User: The target is the Fe2OG dioxygenase domain of Arabidopsis thaliana prolyl 4-hydroxylase 5: NGEGLQVLHYQVGQKYEPHYDYFLDEFNTKNGGQRIATVLMYLSDVDDGGETVFPAARGNISAVPWWNELSKCGKEGLSVLPKKRDALLFWNMRPDASLDPSSLHGGCPVVKGNKWSSTKWFHV

The starting nanobody, numbered sequentially along its chain, is: QLQLVESGGGLVQAGGSMRLSCAASGTGRPFENGWHRQAPGKQRELVAKIIIAFTTYDDSVKGRFTISRDNTKNTVYLQMNSLKVEDTAVYYCAATVLEPSIKRYWGQGTQVTVSS

Folding the sequences together gives this model.
């Protein structure tokens, strides 16, 4: 199943460094199982910045349809714009149960506006 | 295979400045770059790390050192200001790629010597 919902608010200038949702420690893994997937729900539109960026994701990062709307930070990796009522699903785990390194992600600085998001993690 | 070559090291007086460069060649697109250093008799330690626009610094160099990356030149820089004798070390650049597993590559190092 999953953990409870987490709601986060980011003001202008606030960001979240690249990280994995996959637990790398035995304590969290033993107490609730590994985080196989993340659903990130955007609860607000953000005027500029606040993108979810995946620095290790492969492919042509400039091919996304929203390229021209991205902030400077968002253009440095594969990015998703925070649009109210949108949700982003991504897998933290490879089929062999190991960490998926392409799931490395962060929150770009909010340049203008407020970012409200909610996160749900699913466990195995 | 990715190869990393450091340059810019040498002798500098305390209080001075120096810029190290790390040129990357070969195949692979690093998502993380870093500088580490190893002083005589000590373990190699992280100095600065950059992942796209996010930088992290060891407390001992924060405010004095700046890591930056020029993607058009495939080069990572370490600007070192207000150098101290304790900054004397061999400086190594590192790059991490996903192909298809995580692989970390190291340069051969460049000596930085800070004299009083």
């Amino acid at each position: 199943n999953g953990e409870g919902l987490q709601v986060l608010h980011y003001q202008v200038g606030q960001k979240y460094e690249p990280h994995y949702d996959y637990f790398l420690d035995e304590f969290n893994t033993k107490n609730g199982g590994q985080r196989i997937a993340t659903v990130l729900m955007y609860l607000s539109d953000v005027d500029d910045g606040g993108e979810t960026v995946f620095p290790a994701a492969r492919g042509n990062i400039s091919a996304v349809p929203w390229w021209n709307e991205l902030s400077k930070c968002g253009k440095e990796g594969l990015s998703v714009l925070p649009k109210k009522r949108d949700a982003l699903l991504f897998w933290n785990m490879r089929p062999d149960a190991s960490l998926d390194p392409s799931s490395l992600h962060g929150g770009c600085p909010v340049v203008k506006g407020n970012k409200w998001s909610s996160t749900k993690w699913f466990h195995v | 295979q990715l190869q990393l070559v450091e340059s810019g090291g040498g002798l500098v007086q305390a209080g001075g400045s120096m810029r190290l460069s790390c040129a990357a060649s070969g195949t692979g697109r690093p998502f993380e770059n870093g500088w580490h250093r190893q002083a005589p008799g000590k373990q190699r330690e992280l100095v600065a790390k950059i992942i796209i626009a996010f930088t992290t610094y060891d407390d001992s160099v924060k405010g004095r050192f700046t890591i930056s990356r020029d993607n058009t030149k495939n080069t990572v820089y370490l600007q070192m200001n207000s150098l101290k004798v304790e900054d004397t070390a061999v400086y190594y650049c590192a790059a991490t790629v996903l192909e298809p597993s995580i692989k970390r590559y190291w340069g051969q190092g460049t000596q930085v010597t800070v004299s009083s």

All structures here, and all verdicts on whether binding rises, falls or holds, are computed rather than measured.

Should phenylalanine 31 to methionine with proline 100 to lysine be considered a gain-of-binding mutant of the nanobody?

Expert: No, it is predicted to lose binding against the starting template. In CDR1, Phe31 rests against target Pro55, Ala56 and Leu104, whereas methionine reaches only Ala56. In CDR3, Lys100 keeps the backbone hydrogen bond to target Arg94, so the missing ring is the likelier cause.

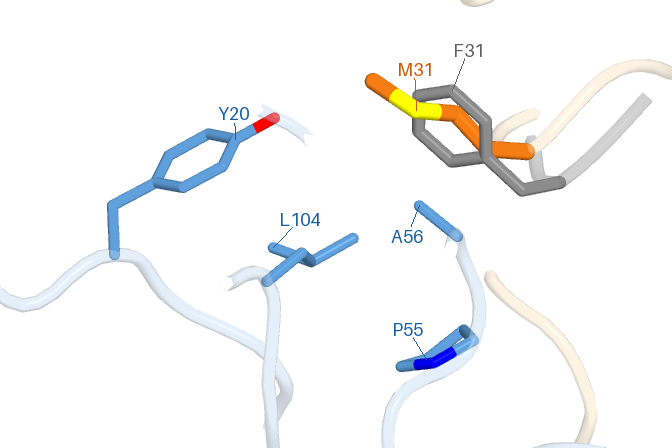
Phenylalanine 31 to methionine, with the old side chain gray, the new one orange, and target Tyr20, Pro55, Ala56 and Leu104 blue. Here and below, any dashes link polar atoms that lie close in one sampled model; some don't hold up in repeat predictions, and the text doesn't count them.

User: Rate glutamate 32 to tyrosine with valine 97 to threonine: helps, hurts, or neutral?

Expert: It hurts badly in the prediction, which yields no reliable bound structure. Neither Glu32 in CDR1 nor Val97 in CDR3 touches the target consistently, so contacts do not explain the loss.

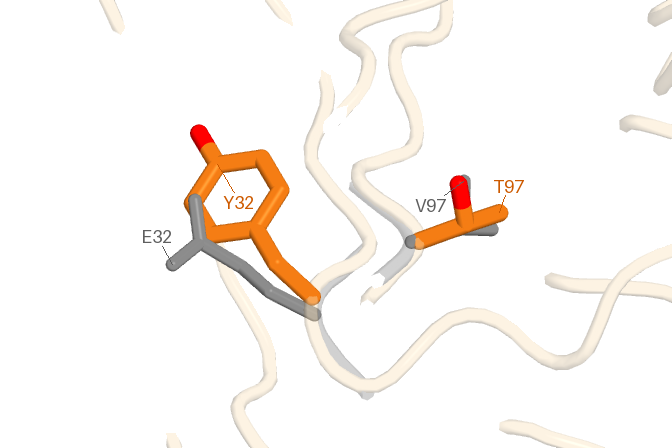
Glutamate 32 to tyrosine and valine 97 to threonine, laid onto the template's pose.

User: Would phenylalanine 31 to tryptophan with isoleucine 52 to histidine compromise the binder's hold?

Expert: Yes, severely, according to the model, which cannot place this mutant with confidence. Ile52 in CDR2 normally lies against target Val53, Pro55 and Glu76. A polar histidine may suit that largely nonpolar spot poorly, and tryptophan may crowd the space Phe31 fills.

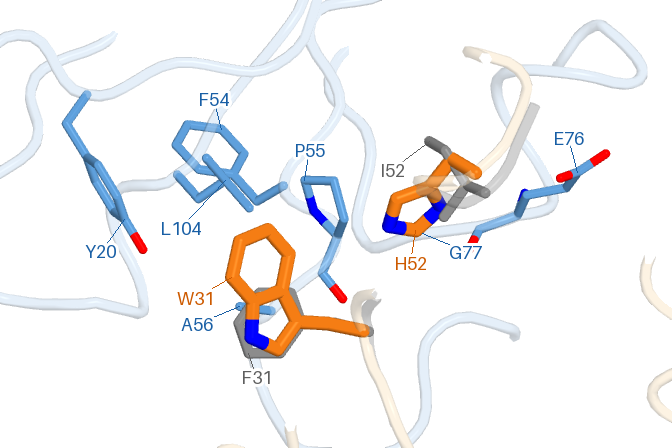
Isoleucine 52 to histidine and phenylalanine 31 to tryptophan, overlaid on the template's pose near target Pro55, Ala56, Glu76 and Leu104.

User: Does isoleucine 52 to valine with threonine 56 to serine gain binding?

Expert: No, predicted binding is about the same, and the template stays. Valine, also branched and nonpolar, keeps target Pro55 and Glu76 while trading Val53 for Cys73. Binder position 56 in CDR2 makes no lasting contact either way.

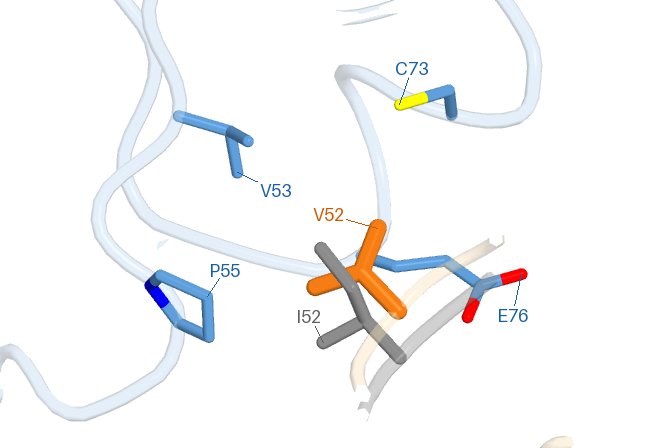
Isoleucine 52 to valine beside target Val53, Pro55, Cys73 and Glu76.

User: How would you rate arginine 29 to glycine with isoleucine 52 to proline?

Expert: It is predicted to hurt. Arg29 in CDR1 grazes target Pro55, Ala57, Ile61 and Glu76, and glycine gives that up. Pro52 retains only target Pro55. The binder's Phe54 shifts its contacts and its Glu99 gains a salt bridge to target Arg94, apparently without making up for the thinner packing.

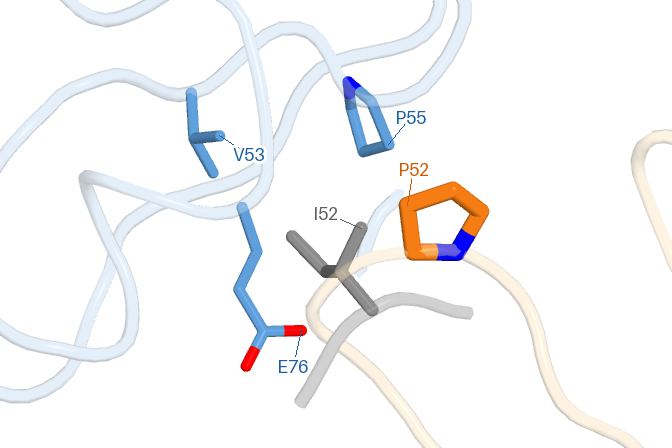
Isoleucine 52 to proline beside target Val53, Pro55 and Glu76.

User: Would phenylalanine 31 to tryptophan with leucine 98 to tryptophan loosen the hold?

Expert: Yes, a weaker hold is expected. Trp31 keeps the partners of Phe31. In CDR3, Leu98 meets target Ala56, Pro101 and Ser102, while tryptophan keeps Pro101 and exchanges the others for Arg58. That suggests a poorer fit at 98, though either ring could contribute.

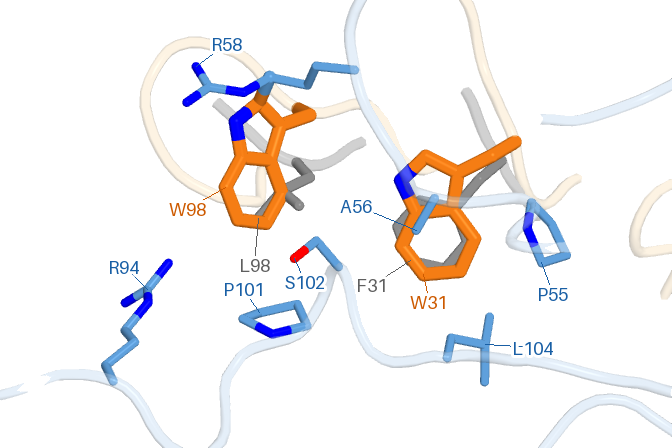
Leucine 98 and phenylalanine 31, each changed to tryptophan, among target Pro55, Ala56, Arg58, Pro101, Ser102 and Leu104.

User: Is phenylalanine 31 to tyrosine with isoleucine 102 to leucine a gain-of-binding mutant?

Expert: No, computed binding falls. Tyr31 adds a hydrogen bond to target Tyr20 but leaves Pro55. In CDR3, Ile102 sits against target Pro101, whereas leucine only brushes target Tyr20 and Leu99. The lost packing against these prolines may outweigh the gains, which include a hydrogen bond from binder Thr56 to target Glu17.

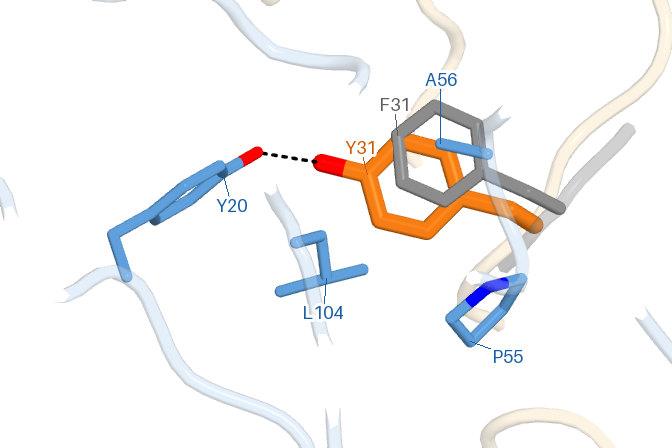
Phenylalanine 31 to tyrosine beside target Tyr20, Pro55, Ala56 and Leu104.

User: Does arginine 29 to asparagine with isoleucine 52 to methionine help, hurt, or neither?

Expert: It hurts predicted binding greatly, and no dependable complex emerges. Asparagine may be too short for the light contacts of Arg29, and flexible, unbranched methionine may fit less snugly than isoleucine against target Val53 and Pro55.

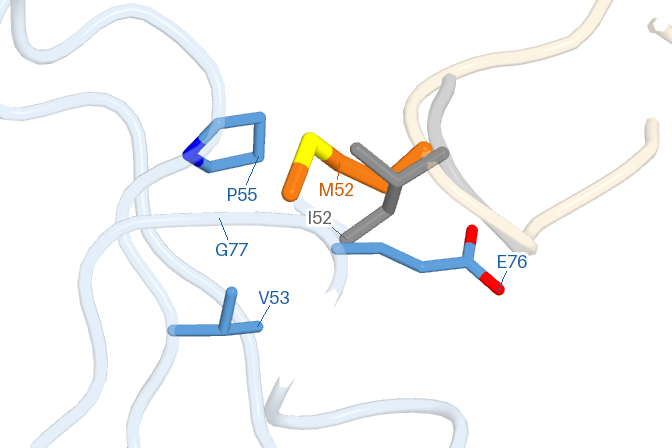
Isoleucine 52 to methionine, laid onto the template's pose near target Val53, Pro55, Glu76 and Gly77.

User: Is the hold compromised by arginine 29 to leucine with threonine 56 to lysine?

Expert: Yes, the modelled hold is far weaker, with the binder's placement uncertain. Leucine removes the charge and hydrogen-bonding groups at 29, and lysine adds a charge at 56. Since Arg29 only skims the target and Thr56 has no stable partner there, the contacts explain little.

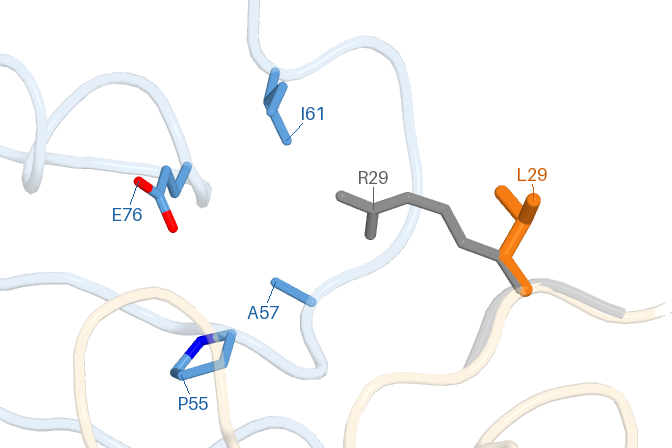
Arginine 29 to leucine, overlaid on the template's pose near target Pro55, Ala57, Ile61 and Glu76.

User: Should isoleucine 52 to methionine with serine 101 to phenylalanine count as a gain?

Expert: No, it is a large predicted loss, without a convincing bound arrangement. Methionine again replaces the branched side chain against target Val53 and Pro55. In CDR3, a bulky ring replaces a small polar serine at the edge of target Arg94. Either could be responsible.

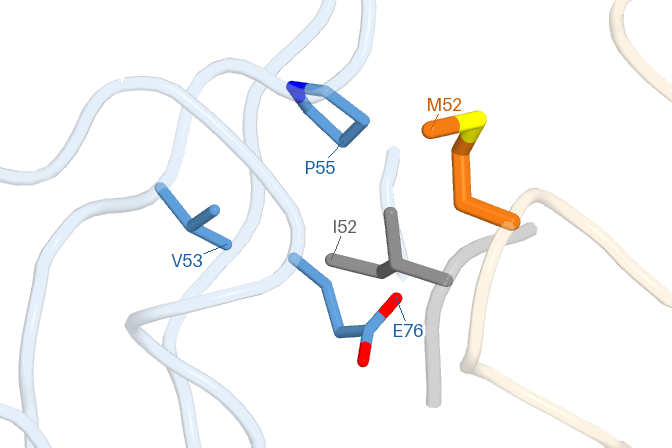
Isoleucine 52 to methionine beside target Val53, Pro55 and Glu76.

User: Rate phenylalanine 54 to methionine with threonine 55 to tyrosine.

Expert: It hurts heavily in the model, leaving no trustworthy pose. The binder's Phe54 in CDR2 lies along target Lys15, Tyr16, Glu17 and Pro18, a stretch that a flat ring probably covers better than methionine. Binder Thr55 has no steady contact, but added bulk there may also matter.

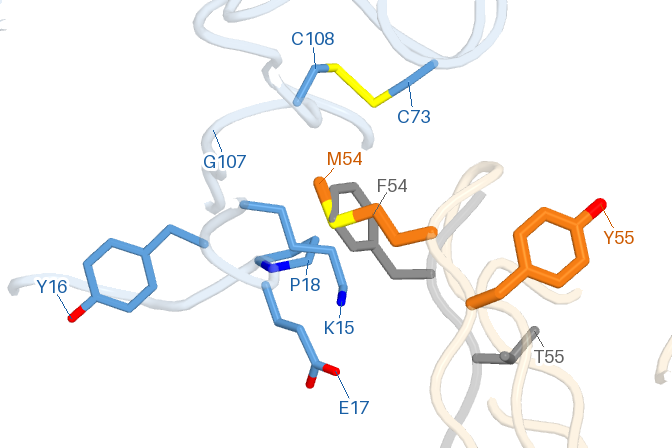
Phenylalanine 54 to methionine and threonine 55 to tyrosine near target Lys15, Tyr16, Glu17 and Pro18.

User: Would phenylalanine 54 to histidine with isoleucine 102 to tryptophan weaken the grip?

Expert: Yes, it is expected to weaken sharply, and the complex cannot be modelled reliably. Histidine offers the target's Lys15 to Pro18 loop a smaller, more polar ring, while tryptophan may be too large for the place of Ile102 against target Pro101.

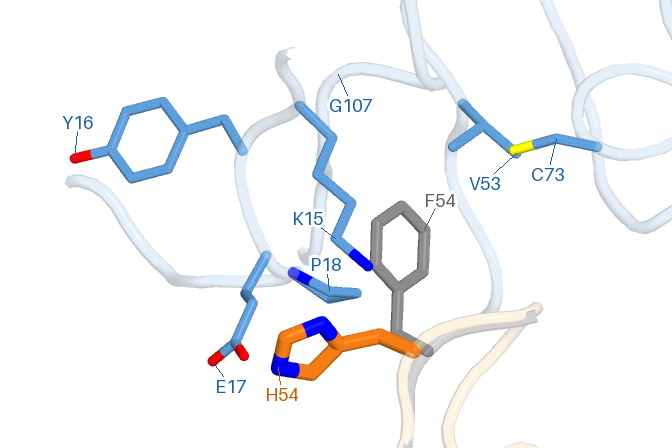
Phenylalanine 54 to histidine, laid onto the template's pose near target Lys15, Tyr16, Glu17 and Pro18.

User: Is isoleucine 52 to valine with proline 100 to glutamine a gain-of-binding mutant?

Expert: Yes, it gains predicted binding and becomes the template. Val52 again swaps target Val53 for Cys73, and Gln100 keeps the backbone hydrogen bond to target Arg94. Elsewhere in the binder, Arg29 settles against target Ile61, framework Asn71 hydrogen bonds to target Glu76, and Glu99 forms a backbone hydrogen bond with target Arg58.

Because Val52 is neutral alongside Ser56, releasing proline's backbone constraint may be what helps, though glutamine is not tested alone.

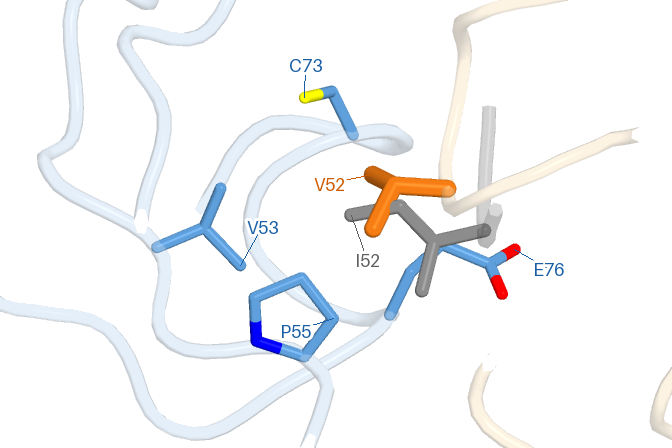
Isoleucine 52 to valine among target Val53, Pro55, Cys73 and Glu76.

User: Rate phenylalanine 54 to tyrosine with leucine 98 to proline: helps, hurts, or neutral?

Expert: It is predicted to hurt greatly relative to the new template. Tyr54 keeps the ring's contacts and adds a hydrogen bond to the backbone of target Gly107. Pro98 retains target Ala56 but loses Arg58, Pro101 and Ser102, and the bond from binder Glu99 to Arg58 disappears. This points toward proline disturbing CDR3, without clearing tyrosine.

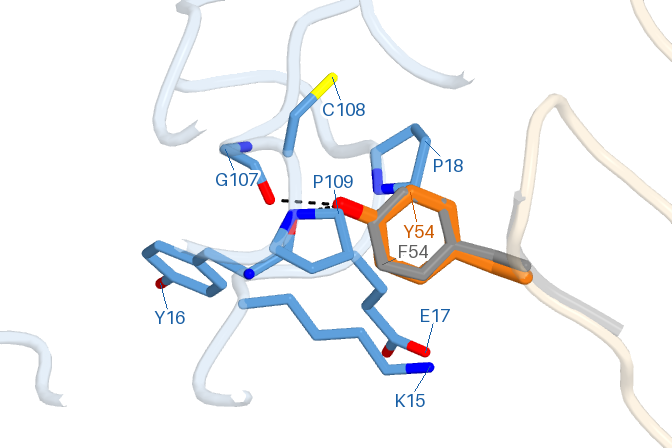
Phenylalanine 54 to tyrosine beside target Lys15, Tyr16, Glu17, Pro18 and Gly107.

User: Would phenylalanine 31 to proline with valine 52 to isoleucine compromise the hold?

Expert: Yes, the computed hold is much weaker, and the binder shifts. Pro31 keeps target Ala56 but loses Pro55 and Leu104. Binder Arg29 loses target Ile61 and its hydrogen bonds to the backbone of Pro55 and Ala57. Ile52 simply resumes its earlier contacts, making proline the stronger suspect.

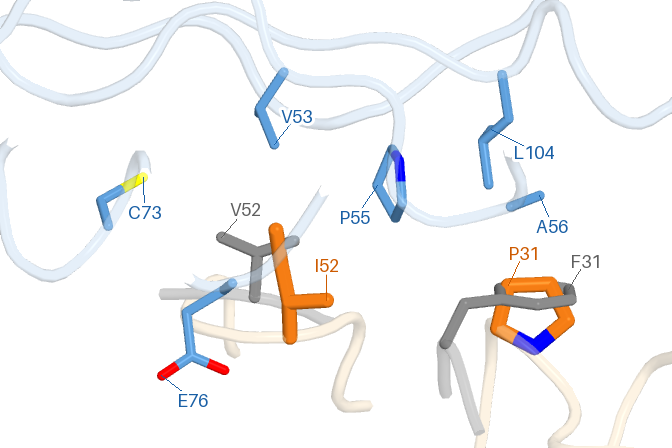
Valine 52 to isoleucine and phenylalanine 31 to proline among target Val53, Pro55, Ala56, Cys73, Glu76 and Leu104.

User: Does phenylalanine 54 to proline with glutamate 99 to tyrosine gain binding?

Expert: No, predicted binding drops steeply, with no clear docking position. Proline probably cannot cover the target's Lys15 to Pro18 loop as phenylalanine does. Tyr99 could in principle keep the backbone bond to target Arg58, but it changes the bulk and charge of CDR3.

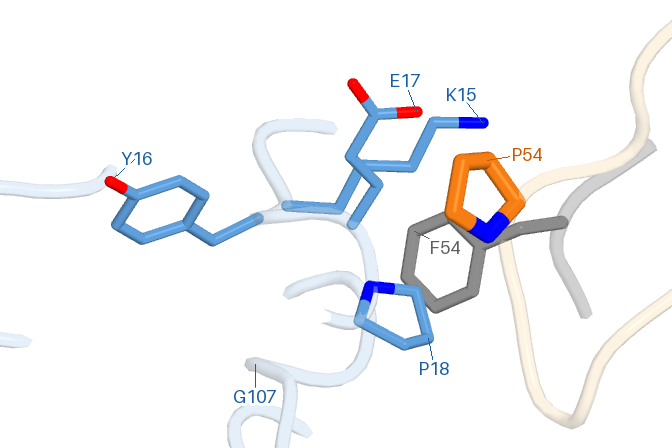
Phenylalanine 54 to proline, overlaid on the template's pose near target Lys15, Tyr16, Glu17, Pro18 and Gly107.

User: How does alanine 53 to isoleucine with serine 101 to glutamate rate?

Expert: It helps in the prediction, and both mutations join the template. In CDR2, Ala53 touches only target Cys73, while the larger isoleucine also reaches Pro109. Ser101 merely grazes target Arg94, whereas negatively charged glutamate forms a salt bridge with it. Extra nonpolar packing and charge pairing are both plausible contributors, and their shares cannot be separated.

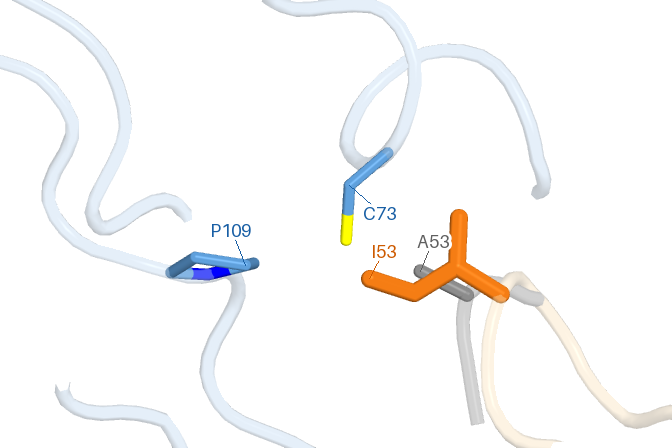
Alanine 53 to isoleucine beside target Cys73 and Pro109.

User: Would phenylalanine 31 to asparagine with glutamate 101 to glycine loosen the hold?

Expert: Yes, a far looser hold is predicted, with no credible bound structure. Small, polar asparagine seems a poor match for target Pro55, Ala56 and Leu104, and glycine has no side chain to pair with target Arg94.

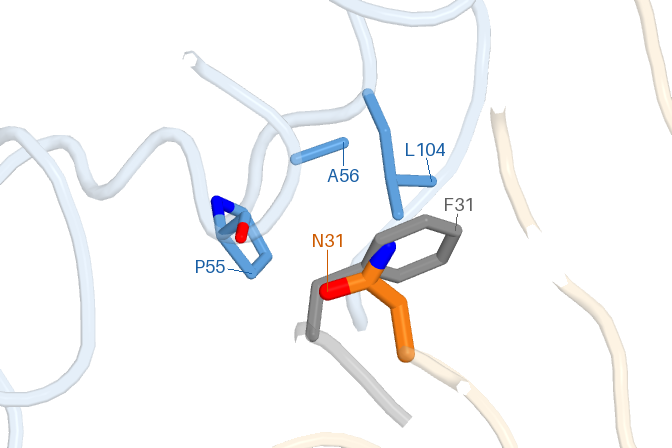
Phenylalanine 31 to asparagine beside target Pro55, Ala56 and Leu104.

User: Which design ranks best overall?

Expert: It is the template carrying isoleucine 52 to valine, alanine 53 to isoleucine, proline 100 to glutamine and serine 101 to glutamate. Its predicted binding is far better than the starting nanobody's, and its interface is modelled with confidence.

Its sequence is: QLQLVESGGGLVQAGGSMRLSCAASGTGRPFENGWHRQAPGKQRELVAKIIVIFTTYDDSVKGRFTISRDNTKNTVYLQMNSLKVEDTAVYYCAATVLEQEIKRYWGQGTQVTVSS

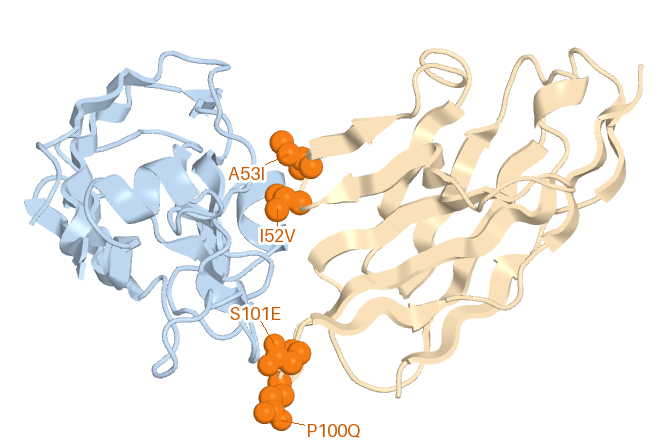
The whole final complex, with the target pale blue, the binder pale orange, and side chains that differ from the start as orange spheres.

User: What does this target want from a binder?

Expert: The predictions favor nonpolar packing around target Pro55 and the nearby loops. That means phenylalanine at binder position 31, against target Pro55, Ala56 and Leu104, and another at 54, along target Lys15 to Pro18. Branched aliphatic side chains supply much of the rest: Ile51 against target Pro18 and Pro55, valine or isoleucine at 52, Ile53 reaching target Cys73 and Pro109, and Leu98 and Ile102 around target Pro101.

Polar contacts complete the favored interface. The binder's Glu101 pairs with target Arg94, while Glu99 and Gln100 make backbone hydrogen bonds with target Arg58 and Arg94, respectively. Binder Arg29 bonds to the target backbone at Pro55 and Ala57, and framework Arg69 and Asn71 engage target Glu76.

The predictions disfavor mutants that replace either phenylalanine or Arg29, put histidine, methionine or proline at 52, or exchange Leu98 or Ile102. An added hydrogen bond does not rescue the mutants that lose packing, and positions without steady contacts, such as 32 and 97, are not automatically safe to change. Because the mutations come in pairs, each of these preferences for a single position remains an inference.